# Variants of a minibinder against Death on curing protein

The target was the bacterial Death on curing protein.

Target sequence: MTKLSKEQILTLHSMVIKQSAGLDGVRDNGLLDMALHAPFQTFESTELYPSIQNKAARLSFSIISNHPFIDGNKRIGILAMLVFMDVNQLEVNCSNQDIIELGLGAASGKYNTDFIIDWIIAHSGE

Starting binder sequence: PSEEDKVEVAKEIRPLFKQILEDMARAAGLGPLSDEIMAAINALADKLTPRVSRIIVTVVEMN

All structures and binding outcomes described here were computed predictions, and none was measured in an assay.

1. Swapping binder Met24 to Gly looked, in silico, like a large downgrade. Met24, in helix 1, had rested against target Thr2, and without its side chain the binder could not be placed on the target with confidence. The starting design may have depended on that contact, or may have been unable to absorb the flexibility that glycine brings to a helix. It remained the parent sequence.

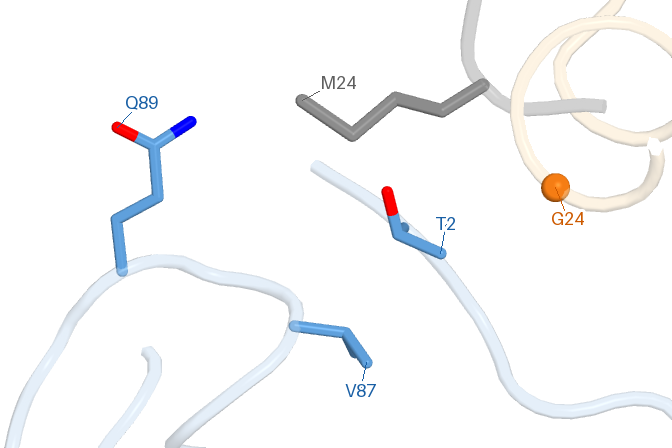
Binder Met24 to Gly, laid onto the parent pose near target Thr2, Val87 and Gln89, with the old side chain gray, the new residue orange and target residues blue. Only one of the repeated predictions is pictured each time, with dashes for its possible hydrogen bonds; a bond that most other predictions lack is treated as absent in the text.

2. With Arg51 to Gly and Glu61 to Val, the binder's predicted hold loosened greatly. In helix 2, Arg51 had formed a salt bridge with target Asp86 and a hydrogen bond to the backbone of target Val92, whereas Glu61 only grazed target Ile100. No reliable pose emerged. Losing the arginine seemed the likelier cause, although the swaps were not separated.

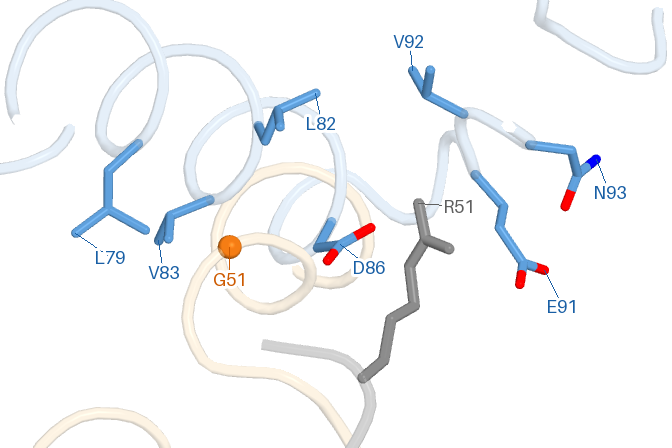
Binder Arg51 to Gly, laid onto the parent pose near target Leu82, Asp86 and Val92.

3. Edited by Leu48 to Lys, the binder was expected to bind far less strongly. Leu48, in helix 2, had packed against target Asp86. A lysine might in principle have paired with that acid, but the variant had no dependable pose, suggesting that nonpolar packing mattered more here than a complementary charge.

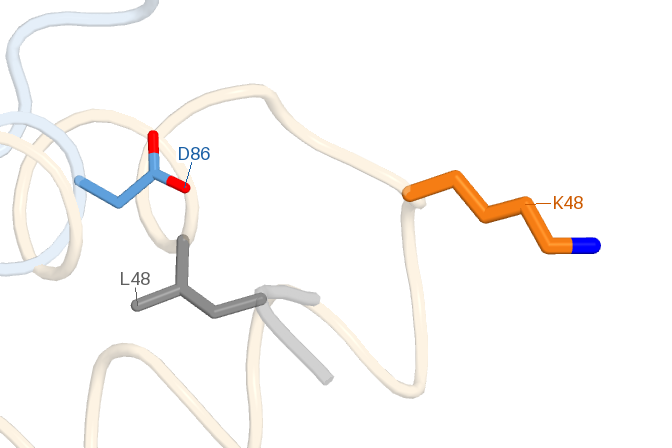
Binder Leu48 to Lys, laid onto the parent pose beside target Asp86.

4. The variant carrying Leu44 to Ile and Val60 to His showed a loss of predicted affinity. Both sites lay in helix 2, where Leu44 had brushed target Gln89 and Val60 had sat against target Gln19 and Ser20. The new placement was uncertain. Histidine may have been too bulky for the valine's site, or the β-branched isoleucine may have suited the helix less well.

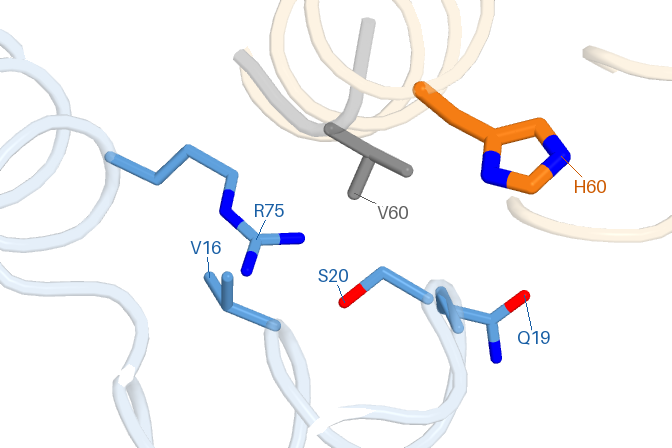
Binder Val60 to His, with target Val16, Gln19, Ser20 and Arg75.

5. Checked computationally, Leu48 to Asn looked like a severe downgrade. The leucine's packing on target Asp86 gave way to a complex with no well-defined arrangement. Asparagine is close to leucine in size, but it is polar and a poorer helix former. Together with the lysine result, this pointed to a need for a hydrophobic side chain at binder position 48.

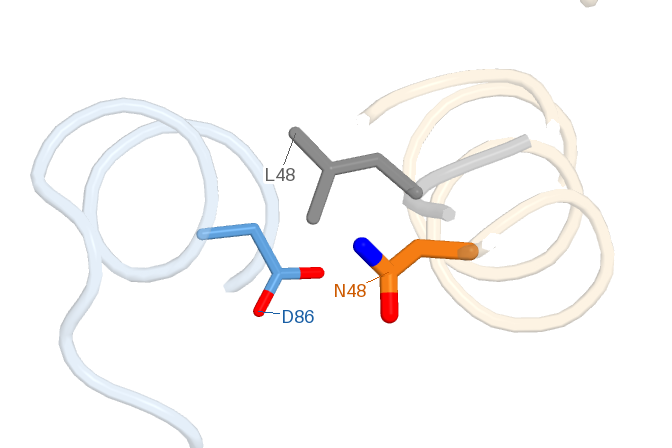
Binder Leu48 to Asn, superposed on the parent pose next to target Asp86.

6. With Leu16 to Asn and Phe17 to Tyr, the modelled grip weakened sharply. These helix 1 neighbours had offered a nonpolar surface, Leu16 to target Thr11 and Leu12, and Phe17 to target Val87. Both swaps added polar groups, which are costly to bury without a partner. That could explain why no convincing pose remained, though neither swap was tested alone.

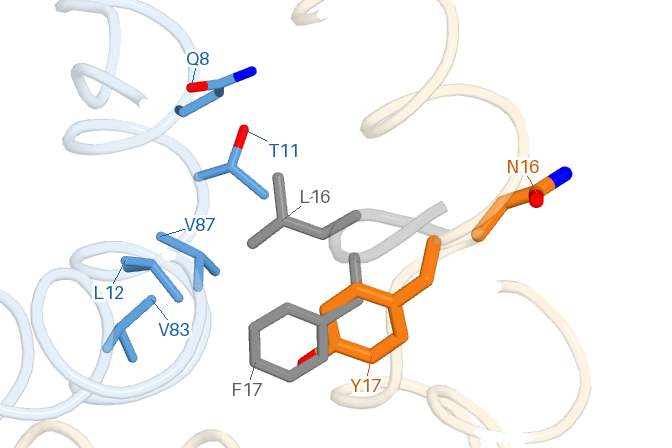
Binder Leu16 to Asn and Phe17 to Tyr, laid onto the parent pose near target Thr11, Leu12 and Val87.

7. After Phe17 to Ser and Met24 to Gln, the binder was predicted to bind much less strongly. The original side chains had met target Val87 and Thr2, respectively, and the variant could not be positioned reliably. Trading an aromatic ring and a thioether for polar groups probably stripped too much hydrophobic surface from helix 1, but each swap's share was unknown.

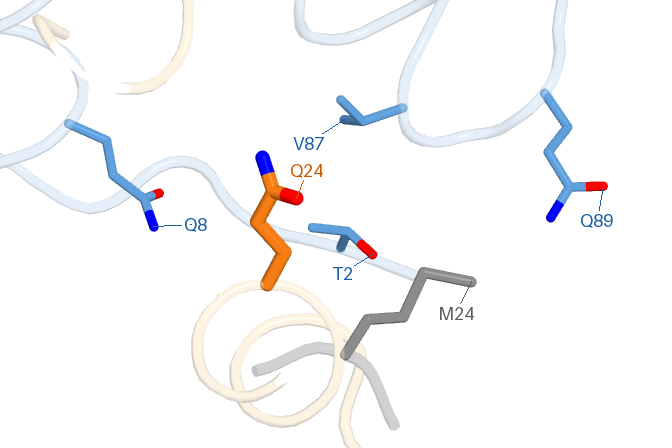
Binder Met24 to Gln, superposed on the parent pose near target Thr2, Gln8 and Val87.

8. Ile13 to Leu together with Val59 to Leu gave a large gain in predicted affinity. In helix 1, Leu13 lay against target Met15, as the isoleucine had. In helix 2, Val59 had packed only on target Arg75, while the longer leucine also reached target Ile78 and Leu79, apparently filling a hydrophobic patch more completely. Nearby, binder Glu61 gained contact with target Ile100, and binder Thr58 lost target Ile99. Both swaps entered the parent sequence.

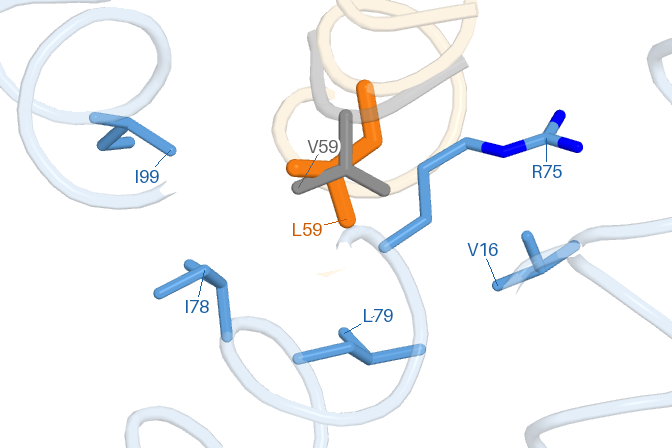
Binder Val59 to Leu, with target Arg75, Ile78, Leu79 and Ile99.

9. Met24 to Gly, checked in silico on this new parent, looked like a large upgrade. The methionine had packed on target Thr2 and Val87. Glycine scarcely reached Thr2, but binder Gln19 gained a hydrogen bond to target Gln8. The contacts did not really explain the reversal from variant 1. Perhaps a binder better anchored elsewhere could spare the methionine and let helix 1 settle differently. Gly24 was carried forward.

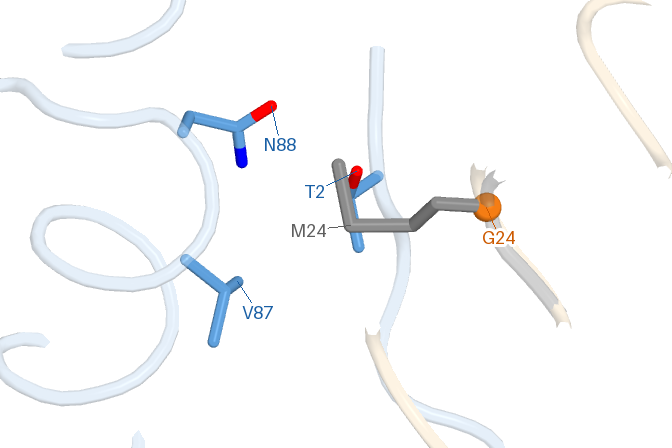
Binder Met24 to Gly, with target Thr2, Val87 and Asn88.

10. With Asp5 to Ser and Leu13 to Ser, the computed hold slackened greatly. In helix 1, Asp5 had only skimmed target Gln19, whereas Leu13 had packed against target Met15. No trustworthy pose was found. A small polar residue in place of the leucine was the more plausible culprit, but the paired swaps left that unproven.

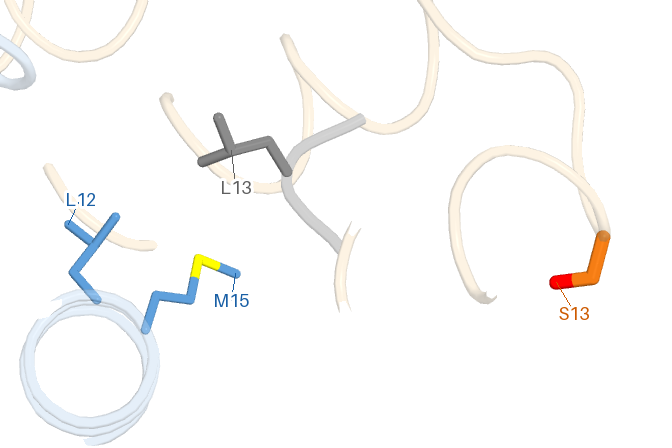
Binder Leu13 to Ser, laid onto the parent pose near target Leu12 and Met15.

11. Edited by Phe17 to Leu and Leu44 to His, the binder was expected to bind far more weakly. The pose shifted, and binder residue 17 now met target Met15 instead of Val87. His44 made no consistent contact where the leucine had packed on target Gln89, and the hydrogen bond from binder Gln19 to target Gln8 disappeared. Changing both helices at once seemed to have disturbed how they sat on the target.

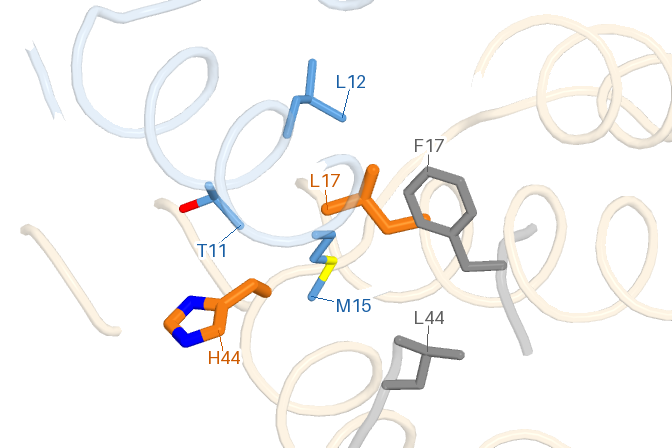
Binder Phe17 to Leu and Leu44 to His, with the old binder laid onto the new pose near target Thr11, Leu12 and Met15.

12. The reversion Leu59 to Val produced a large loss of predicted affinity. Leucine had spanned target Arg75, Ile78 and Leu79, and with the shorter valine the binder had no secure placement. This isolated one swap from variant 8 and showed that the current parent depended on Leu59, presumably for its reach, even with Leu13 present.

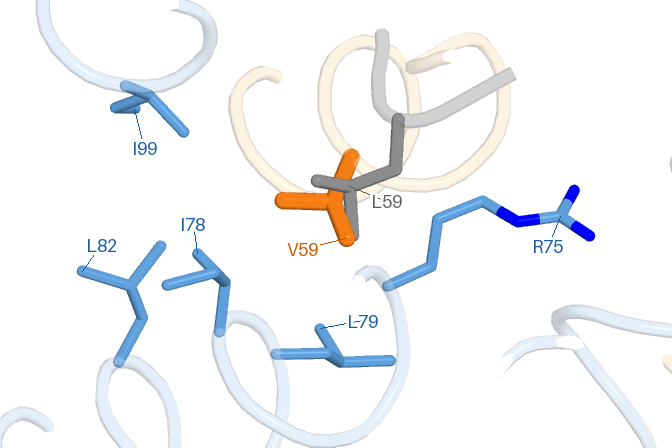
Binder Leu59 to Val, with target Arg75, Ile78, Leu79 and Leu82.

13. In silico, Leu48 to His looked like a major downgrade. Leucine had covered target Asp86 and Val87. Histidine stayed against Asp86 and hydrogen-bonded to its backbone, but no longer packed on Val87, and several distant contacts rearranged. The new bond apparently did not repay the lost nonpolar packing, in keeping with the lysine and asparagine results.

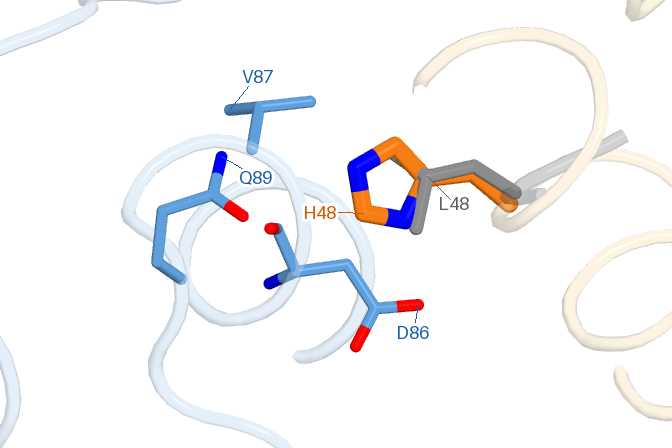
Binder Leu48 to His, with target Asp86, Val87 and Gln89.

14. With Asp5 to Pro and Leu59 to Phe, the predicted hold became far looser. Phe59 kept the leucine's partners and added target Ile99, but binder Met62 lost its packing on target Arg75 and Ile99. Pro5, like the aspartate, hardly touched target Gln19. The ring may have crowded Met62, or proline may have disturbed the start of helix 1, and this variant could not distinguish the two.

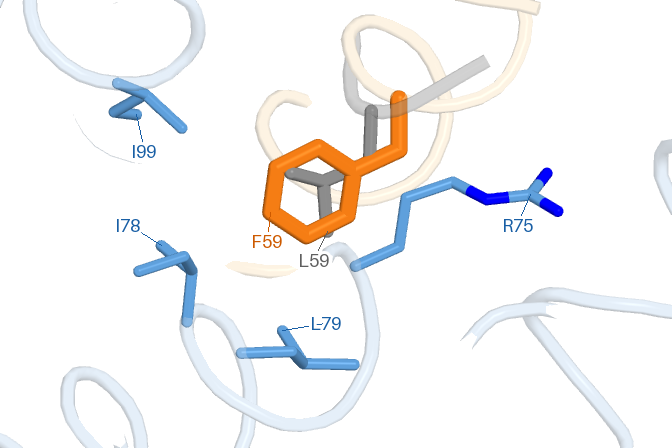
Binder Leu59 to Phe, with target Arg75, Ile78, Leu79 and Ile99.

15. Given Asp5 to Ala and Leu48 to Phe, the binder was predicted to bind about as strongly as before. Ala5 stayed at the fringe of target Gln19, and Phe48 preserved the packing on target Asp86 and Val87, while other contacts were both gained and lost. Position 48 thus seemed to accept a ring, provided it was nonpolar. The parent sequence was unchanged.

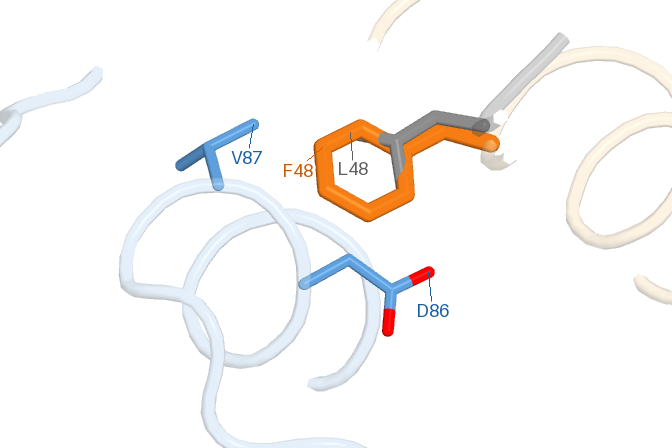
Binder Leu48 to Phe, with target Asp86 and Val87.

16. The variant with Pro1 to Met and Phe17 to Leu showed a gain in predicted affinity. At the binder's N-terminus, methionine packed on target Gln19, whereas proline had made no lasting contact. Leu17 only brushed target Val83 and Val87, giving up the ring's closer packing on Val87. Binder Asp5 also settled against target Gln19, and binder Arg54 gained packing on target Asn96 and a hydrogen bond to the backbone of target Cys94, though some contact with target Met15 was lost. The gains may have outweighed the losses, but neither swap could be credited alone. Both joined the parent sequence.

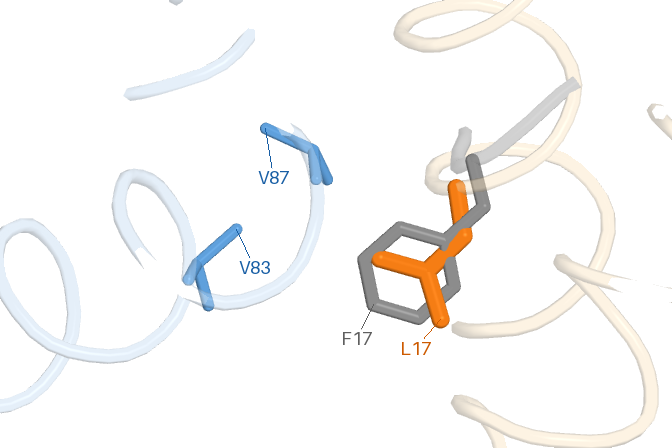
Binder Phe17 to Leu, with target Val83 and Val87.

17. Checked computationally, Ile20 to Tyr with Leu59 to Ile looked like a steep downgrade. Ile20, in helix 1, had nestled among target Leu4, Gln8 and Val87, and Leu59 had contacted target Arg75, Ile78, Leu79 and Ile99. The variant gave no credible pose. Tyrosine may have been too large for its site, or isoleucine, β-branched like valine, may have lacked leucine's fit. Neither swap was kept.

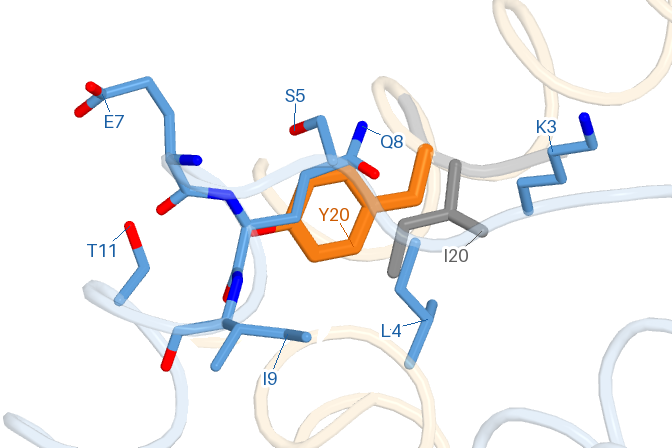
Binder Ile20 to Tyr, laid onto the parent pose near target Leu4, Gln8 and Thr11.

The best design overall was variant 16, whose predicted binding ranked far above that of the start. It carried Pro1 to Met, Ile13 to Leu, Phe17 to Leu, Met24 to Gly and Val59 to Leu.

Final binder sequence: MSEEDKVEVAKELRPLLKQILEDGARAAGLGPLSDEIMAAINALADKLTPRVSRIIVTLVEMN

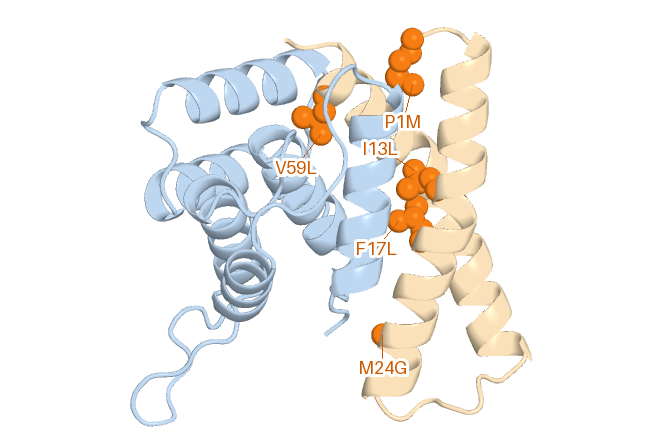
The whole final complex, with the target pale blue, the binder pale orange and the side chains that differ from the start as orange spheres.

Overall, the predictions favored two binder helices presenting a largely hydrophobic face to the target. The clearest preferences lay in helix 2. Position 59 wanted leucine, long enough to reach target Ile78 and Leu79, and position 48 wanted a nonpolar side chain, leucine or apparently phenylalanine, over target Asp86 and Val87. In helix 1, paired swaps suggested keeping positions 13, 16, 17 and 20 hydrophobic, with Leu16 against target Leu12 and Met15, and Ile20 between target Leu4 and Val87.

Polar contacts bordered this face in the final model. Binder Arg51 and Glu12 formed salt bridges with target Asp86 and Lys18, respectively, binder Arg54 and Thr58 hydrogen-bonded to target Asn96, and binder Gln19 and Asp23 did so to target Gln8. Of these, only Arg51 was varied, and never alone.

The predictions argued against polar or charged residues at binder position 48 and against valine at 59. Less directly, they disfavored removing Arg51, or placing histidine at 44 or 60, tyrosine at 20, and phenylalanine or isoleucine at 59. Glycine at 24 was favored only once Leu13 and Leu59 were in place, so its value depended on the rest of the binder.